# Side-chain swaps in a minibinder against 8-oxo-dGTP diphosphatase

The binder covers a surface of 8-oxo-dGTP diphosphatase, from a Planctomycetota bacterium, where strands, loops and helical segments meet. Tyrosines, prolines and aliphatic side chains lie there among polar and charged groups.

Target sequence: MTAPGISPDSPGGRPHAEVVAGALVRDGACLLCQRPGGSNMAGHWEFPGGKVKEGETLEEALRRELEEELGIEVSVGERLSTLEYSYPHLDITLHLFRCGEFEGEPRELYHTAITWLAPAEIDRASLVPSNLPFLDILPRSGEDIPSERP

Starting binder, a helical chain of 87 residues: QEEEVEFILELLSDEEKEELKKLKKEFADFVEESDDDDDFDEILGFADKIVLQLREHINNYSEVLEGNGFEVSFAVALKVLNAILAQ

The two are predicted to dock like this:
């Protein structure tokens, strides 16, 4: 009889995902996207992005996600932040990239709505919790978003 | 920040903590039933819902927290959540 007590939280260990998000910047504003109806966190706003798939670089994943969700081709800029979250049953590494250059006009291909807001105009209560730390690193105007790298 | 986490843990009721533990079980079932590649946005969304529920409970104590000079960041909330769920 094995000793009872501690069991792993999930089969095969704790899952971990790499996640990318884009701060699309135009005229001092960032593009915020509203999560679709019927989804978890429906109606809350987020910076667009998604999970990195096996075999992708972070840049490749972000370009793919923004094309799929918004119909644009981005030039992925500087990484503004990397955050690690330990949720129950899920660890993530979340990377935010500056995306100041892109081709096409963003469209609601996935999201219920999209809108341009200066970071200071973003209502924290409307934002998905995982994106809240982004507001601590973005300037009040998106045009002044600092570089993380030399 | 450990001081803030311990303070909040003592403020939360047993009922509030048990509610979050129930949500953890629901989340575990949701993850098990989901396809990590196809459903990841929903998995992360569920995780964020649990954090929001905790923040709603914490908000019931906003006057006490403000009176003690505590501002509950996302990082603090997540640490509180994980501490509850480890109990």
């Amino acid at each position: 009889m094995t000793a009872p007590g501690i069991s792993p939280d999930s089969p095969g260990g704790r899952p971990h995902a790499e996640v990318v998000a884009g701060a699309l910047v135009r005229d001092g504003a960032c593009l915020l996207c509203q999560r679709p109806g019927g989804s978890n966190m429906a109606g809350h706003w987020e910076f667009p992005g998604g999970k990195v798939k096996e075999g992708e670089t972070l840049e490749e994943a972000l370009r793919r996600e923004l094309e799929e969700e918004l119909g644009i081709e981005v030039s992925v800029g500087e990484r503004l932040s990397t955050l690690e979250y330990s949720y129950p049953h899920l660890d993530i590494t979340l990377h935010l990239f500056r995306c100041g250059e892109f081709e096409g006009e963003p469209r609601e291909l996935y999201h219920t709505a999209i809108t341009w807001l200066a970071p200071a105009e973003i209502d924290r209560a409307s934002l998905v919790p995982s994106n809240l730390p982004f507001l601590d690193i973005l300037p009040r105007s998106g045009e002044d978003i600092p570089s993380e790298r030399p | 920040q450990e001081e803030e986490v311990e303070f909040i843990l003592e403020l939360l009721s047993d009922e509030e903590k048990e509610e979050l533990k129930k949500l953890k079980k629901e989340f575990a079932d949701f993850v098990e039933e989901s396809d990590d590649d196809d459903d990841f946005d929903e998995i992360l969304g569920f995780a964020d819902k649990i954090v929001l529920q905790l923040r709603e409970h914490i908000n019931n104590y906003s006057e006490v927290l403000e009176g003690n000079g505590f501002e509950v960041s996302f990082a603090v909330a997540l640490k509180v959540l994980n501490a509850i769920l480890a109990q």

All structures here are computed, and every effect on binding is a prediction from the modelled interface rather than a measurement. Each trial makes one swap in the template, meaning the best binder so far, and only swaps that improve on it are carried forward.

## Trial 1: Gly45→Tyr

Gly45, in binder helix 3, only grazes target Asn40 and Met41. Once Gly45→Tyr is made, the predicted interaction is severely undermined. Tyrosine reaches target Arg35, Asn40, Met41 and Val128 and hydrogen-bonds to Glu46. These added contacts do not explain the loss, though the ring may crowd a place where the helix needs to lie close.

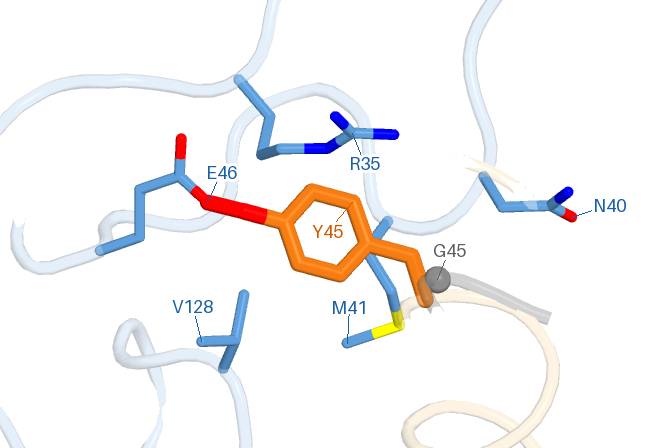
Gly45→Tyr, with the old residue gray, the new one orange, and target Arg35, Asn40, Met41, Glu46 and Val128 blue. Each close-up shows one of several predicted models, with close polar atoms joined by dashes; the text follows the consensus of the predictions, so the two can differ.

## Trial 2: Phe46→Thr

Phe46, next along helix 3, rests against target Asn40. With Phe46→Thr, affinity is expected to decrease. Threonine hydrogen-bonds to that asparagine, but the salt bridge from binder Glu42 to target Arg35 disappears. A small polar group seems a poor substitute for the ring's broad face.

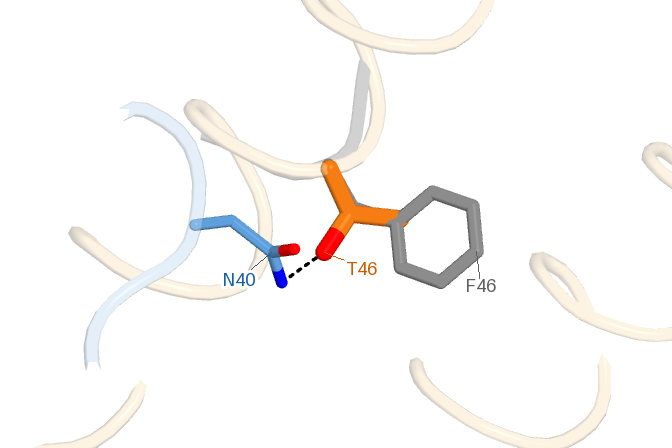
Phe46→Thr beside target Asn40.

## Trial 3: Val51→Leu

Val51 in helix 3 touches target Tyr87 and Pro129. The calculations indicate that Val51→Leu disfavors complex formation. Leucine retains only the proline contact, and binder Leu44 loses target Tyr87 and Ile92. The longer side chain probably disturbs packing that compact valine allows.

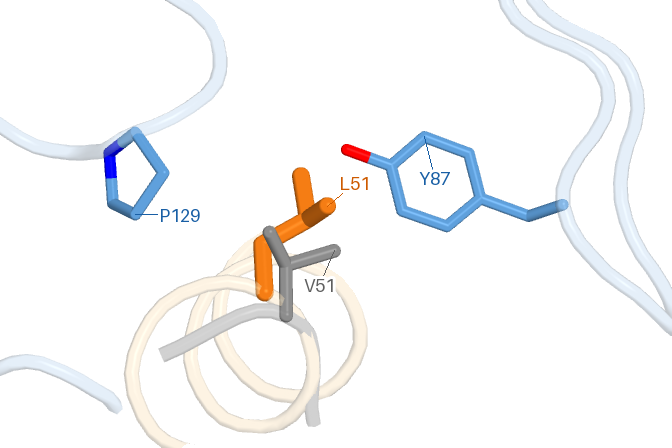
Val51→Leu with target Tyr87 and Pro129.

## Trial 4: Leu44→Met

Leu44 in helix 3 lies against target Tyr87 and Ile92. Within this binding region, Leu44→Met is predicted to disfavor binding. Methionine keeps both partners, although binder Phe40 loses target Leu90. The contacts explain little, but a more flexible side chain may cost more to hold in place.

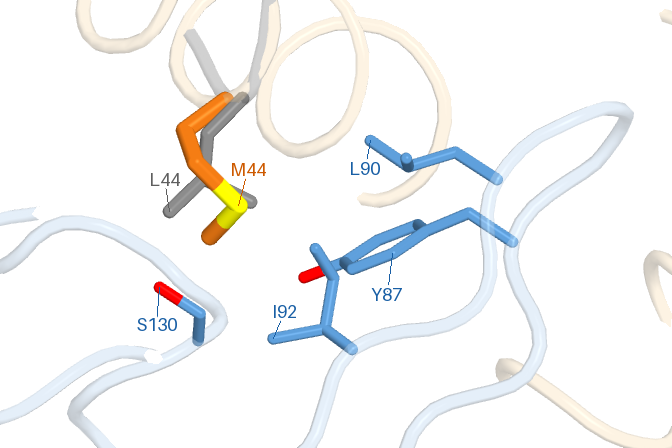
Leu44→Met among target Tyr87, Leu90, Ile92 and Ser130.

## Trial 5: Asp48→Ala

Asp48 in helix 3 hydrogen-bonds to target Tyr87 and to both the side chain and backbone of Ser130, while touching Met41 and Pro129. Judged against the template, Asp48→Ala confers greatly diminished predicted binding. The binder can no longer be placed reliably. Alanine's methyl group accepts no hydrogen bonds, which suggests that the carboxylate anchors the complex.

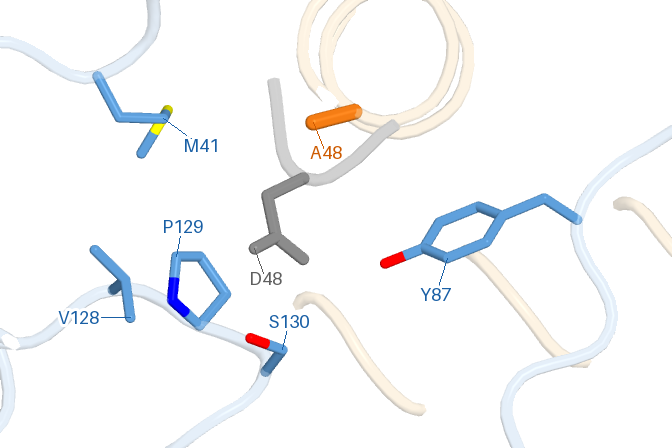
Asp48→Ala with target Met41, Tyr87, Val128, Pro129 and Ser130.

## Trial 6: Leu78→Val

Leu78 in helix 4 covers target strand residues Tyr85, Ser86 and Tyr87. Once Leu78→Val is made, the modelled interaction is much weaker. Valine merely brushes the last two, and binder Leu44 also loses target Tyr87. One carbon shorter, valine apparently lacks the reach to seat helix 4 on the strand.

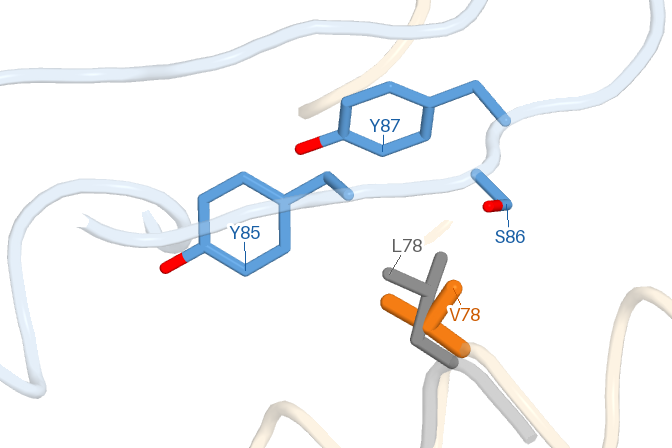
Leu78→Val facing target Tyr85, Ser86 and Tyr87.

## Trial 7: Leu44→Ile

This swap moves the branch point of binder Leu44, which contacts target Tyr87 and Ile92. With Leu44→Ile, affinity is expected to fall. Both contacts survive, but binder Asp48 loses its hydrogen bonds to target Ser130. Together with the methionine result, this suggests that leucine's shape matters beyond its hydrophobicity.

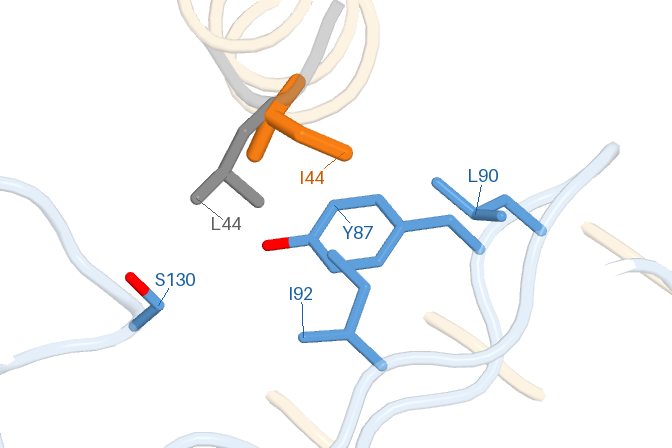
Leu44→Ile among target Tyr87, Leu90, Ile92 and Ser130.

## Trial 8: Phe46→Leu

Here an aliphatic group replaces the binder ring that lies on target Asn40. The calculations indicate that Phe46→Leu disfavors the complex. Leucine scarcely reaches the asparagine, and binder Asp48 loses its hydrogen bond to target Tyr87. Since threonine also falls short, the ring's size or flatness probably helps.

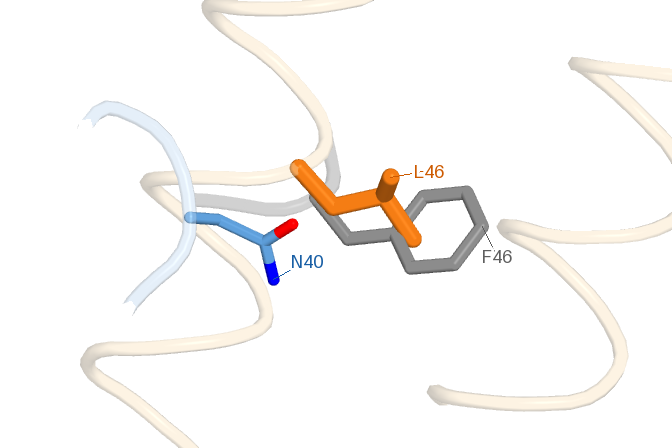
Phe46→Leu beside target Asn40.

## Trial 9: Leu52→Phe

Leu52 in helix 3 contacts only target Met41. At this part of the interface, Leu52→Phe is predicted to favor binding. Phenylalanine keeps that contact and adds target His44 and Pro129, while binder Arg55 meets target Leu132. The ring likely covers surface that leucine leaves open. The swap enters the template.

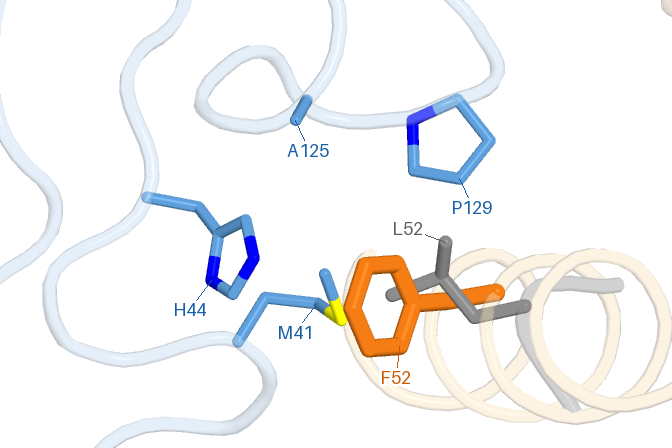
Leu52→Phe with target Met41, His44, Ala125 and Pro129.

## Trial 10: Leu85→Arg

Binder Leu85, near the end of helix 4, leans on target Pro88. Judged against the template, Leu85→Arg confers essentially no change in predicted binding. Arginine finds no lasting partner, while binder Lys24 picks up the proline. The leucine contact appears dispensable, and the template stays as it is.

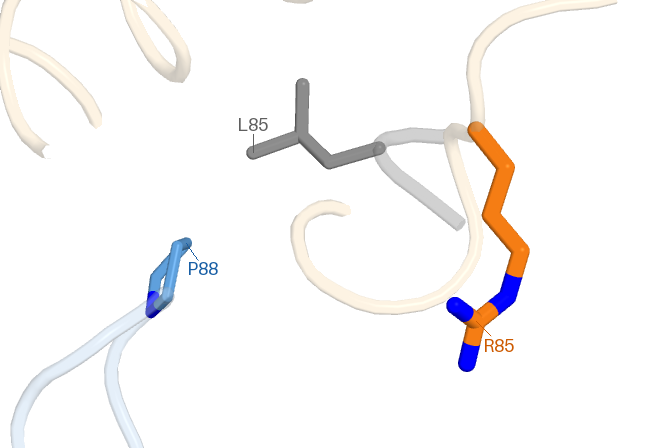
Leu85→Arg near target Pro88.

## Trial 11: Phe74→Val

Phe74 in helix 4 spans target Tyr85, Tyr87, Pro129, Ser130 and Pro133. Once Phe74→Val is made, the computed interaction weakens. Valine retains only target Tyr85 and Pro129, and binder Asp48 loses its bond to target Tyr87. Bridging the target's strand and helix seems to require a large side chain.

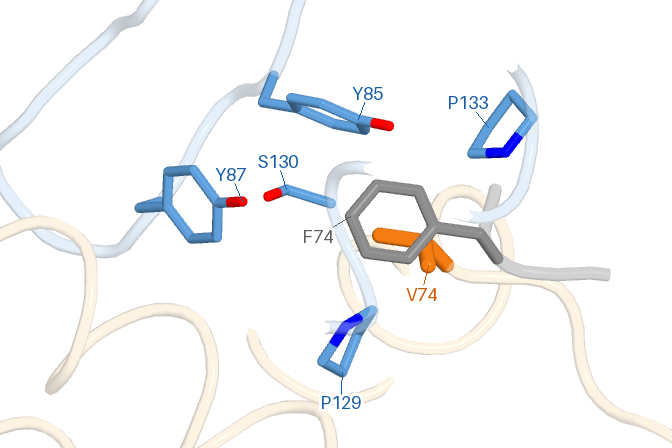
Phe74→Val among target Tyr85, Tyr87, Pro129, Ser130 and Pro133.

## Trial 12: Asp36→Phe

Asp36, in the binder loop before helix 3, has no persistent target contact. With Asp36→Phe, affinity is expected to increase. The ring settles against target Pro15, His16, Ala17, Lys51 and Leu90, and binder Asp41 gains a salt bridge to target Arg35. Burying more nonpolar surface is the likely benefit. Phe36 joins Phe52 in the template.

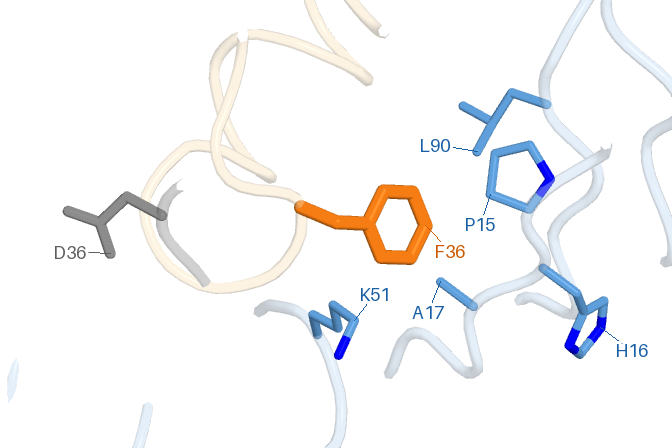
Asp36→Phe, with the old binder laid onto the new pose, beside target Pro15, His16, Ala17, Lys51 and Leu90.

## Trial 13: Ser73→Thr

Ser73, in the loop before helix 4, does not consistently touch the target. The calculations indicate that Ser73→Thr is about neutral toward complex formation. Threonine is equally unengaged, so its extra methyl presumably has no target surface to cover. Serine stays.

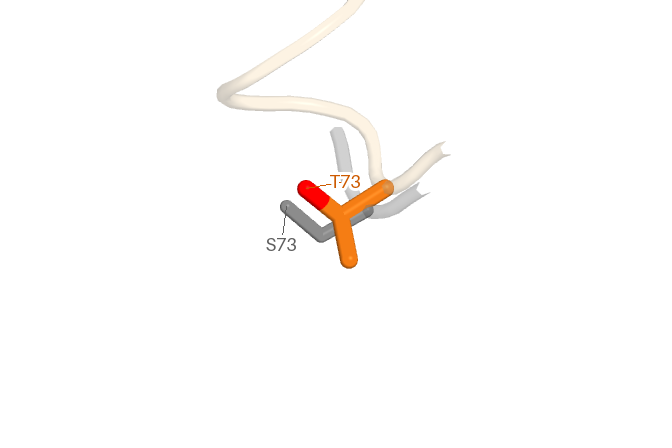
Ser73→Thr, with no target residue near enough to draw.

## Trial 14: Phe40→Ile

Phe40 in helix 3 sits on target Ala17, Val19, Lys51 and Leu90. Within this patch, Phe40→Ile is predicted to disfavor binding. Isoleucine holds only the lysine, probably because it is too small to span the nonpolar strand residues as the ring does.

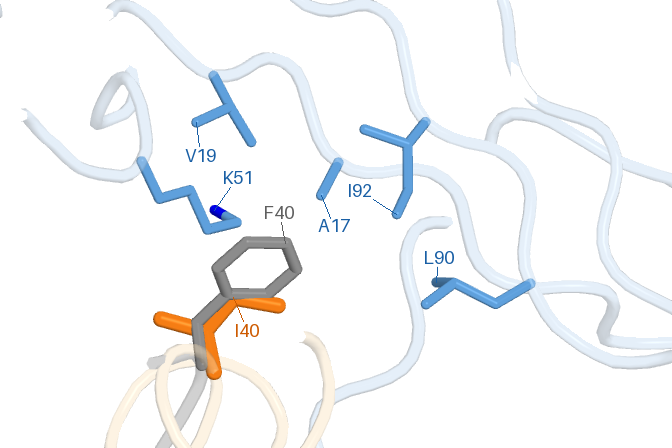
Phe40→Ile with target Ala17, Val19, Lys51, Leu90 and Ile92.

## Trial 15: Asp48→Ser

Binder Asp48 still hydrogen-bonds to target Tyr87 and Ser130 and touches Pro129. Judged against the template, Asp48→Ser confers far weaker predicted binding. Serine makes only glancing contact with the tyrosine. As with alanine, the likely cause is the missing carboxylate, whose reach and two accepting oxygens a short hydroxyl side chain cannot match.

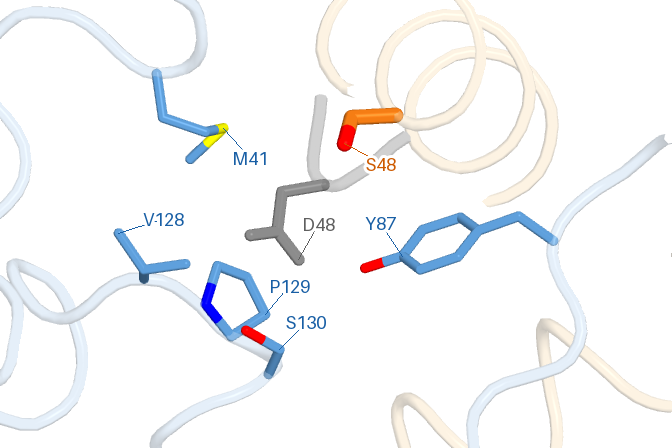
Asp48→Ser with target Met41, Tyr87, Val128, Pro129 and Ser130.

## Trial 16: Asp41→Ser

Binder Asp41 in helix 3 forms a salt bridge with target Arg35 and a hydrogen bond with Tyr110, but lies near the target's negative Glu46. Once Asp41→Ser is made, the modelled interaction is roughly preserved. Serine hydrogen-bonds to both former partners, so the lost attraction and relieved repulsion may cancel. The template keeps aspartate.

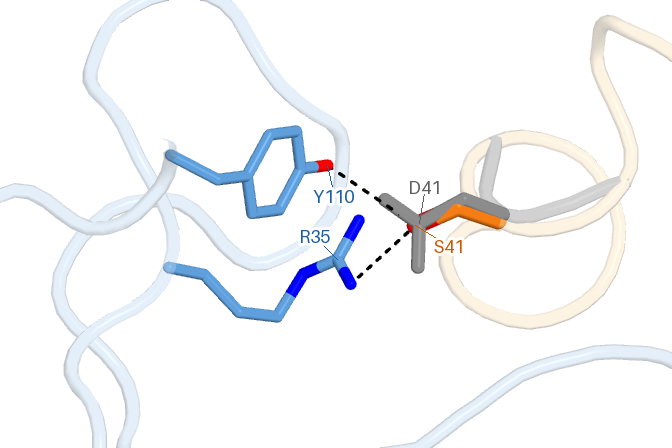
Asp41→Ser beside target Arg35 and Tyr110.

## Trial 17: Leu85→Phe

This swap places a ring where binder Leu85 meets target Pro88. With Leu85→Phe, affinity is expected to stay put. Phenylalanine touches the same proline and nothing more. As with arginine, this position seems tolerant, and leucine remains.

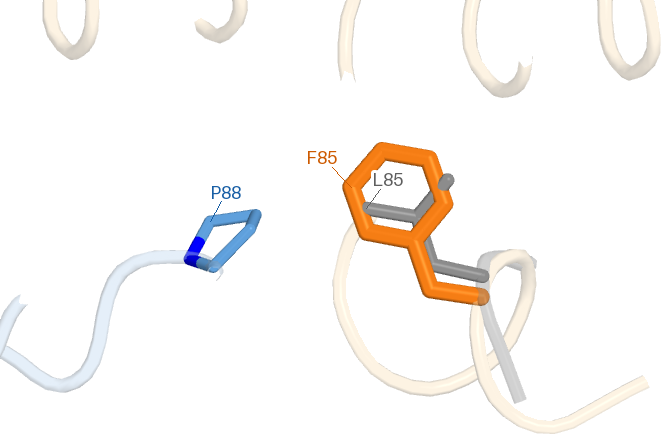
Leu85→Phe near target Pro88.

## Trial 18: Lys24→Ile

Lys24 in helix 2 lies against target His89. The calculations indicate that Lys24→Ile favors complex formation. Isoleucine contacts target Pro88 instead, as does binder Asn82, and binder Glu71 gains a salt bridge to target Arg124. A nonpolar side chain plausibly suits the proline ring, but other contacts vanish, including that of binder Phe46 with target Asn40, so the cause is uncertain. The swap is carried forward.

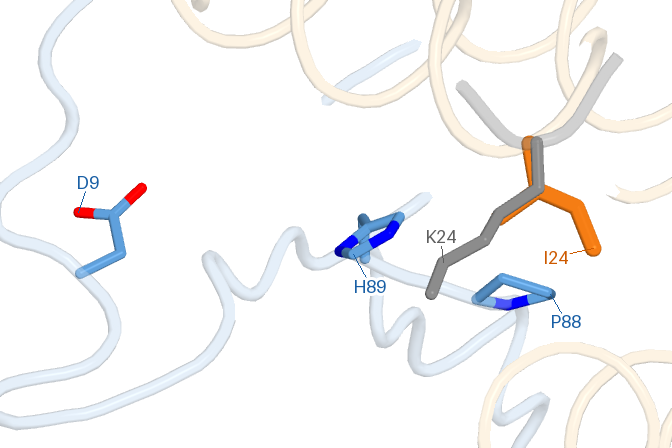
Lys24→Ile with target Asp9, Pro88 and His89.

## Trial 19: Leu78→Lys

Binder Leu78 now rests on target Tyr85 and Tyr87. Within this binding region, Leu78→Lys is predicted to disfavor binding strongly. Lysine touches target Tyr85 and Ser86 but misses Tyr87, which also loses its hydrogen bond to binder Asp48. Like valine, lysine seems unable to supply leucine's close nonpolar fit, and partly burying a charge may add a penalty.

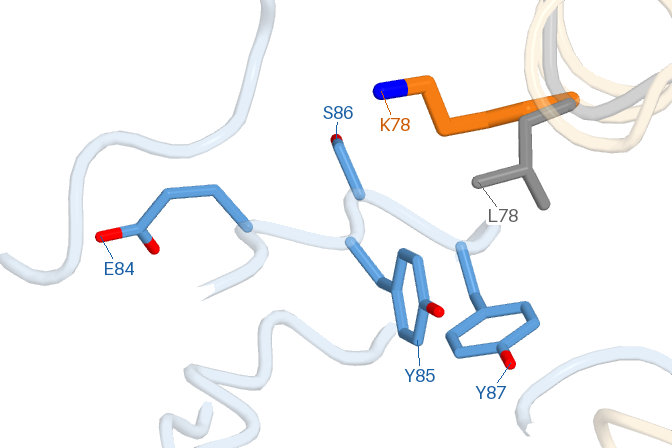
Leu78→Lys facing target Glu84, Tyr85, Ser86 and Tyr87.

## Lys24→Ile + Asp36→Phe + Leu52→Phe

The best design carries these three swaps. Its interface is modelled with confidence, and its predicted binding is far better than that of the starting binder.

Final sequence: QEEEVEFILELLSDEEKEELKKLIKEFADFVEESDFDDDFDEILGFADKIVFQLREHINNYSEVLEGNGFEVSFAVALKVLNAILAQ

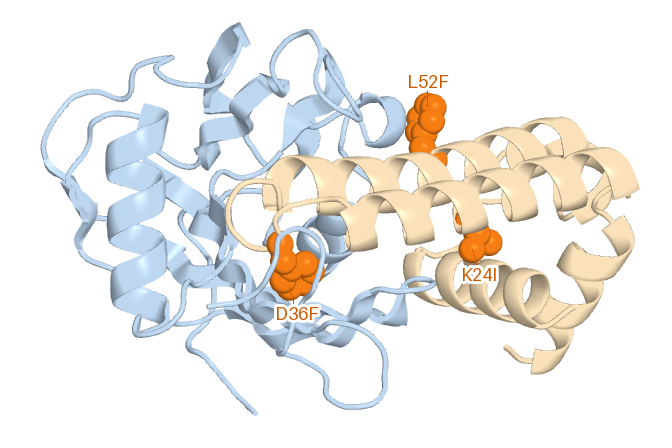
The final complex, with the target pale blue, the binder pale orange, and the side chains from Lys24→Ile + Asp36→Phe + Leu52→Phe as orange spheres.

## What this target wants from a binder

The predictions favor a polar anchor surrounded by closely fitted nonpolar side chains. Binder Asp48 supplies the anchor by hydrogen-bonding to target Tyr87 and Ser130. Binder Leu44, Val51, Phe74 and Leu78 enclose that same tyrosine, and even conservative swaps at 44, 51 and 78 weaken predicted binding.

Farther out, the predictions favor aromatic rings where there is broad surface to cover: binder Phe36 and Phe40 around target Ala17 and Lys51, and binder Phe52 against target Met41 and His44. Phenylalanine is also preferred at binder position 46, though its role is less clear, and isoleucine is preferred to lysine at 24, beside target Pro88. Binder positions 41, 73 and 85 tolerate the swaps tried.

The changes to avoid most, by these predictions, are removing the carboxylate at binder position 48, shortening or charging Leu78, and putting a bulky ring in place of Gly45. Trading the binder's rings at 40, 46 or 74 for smaller side chains carries a lesser but clear predicted cost.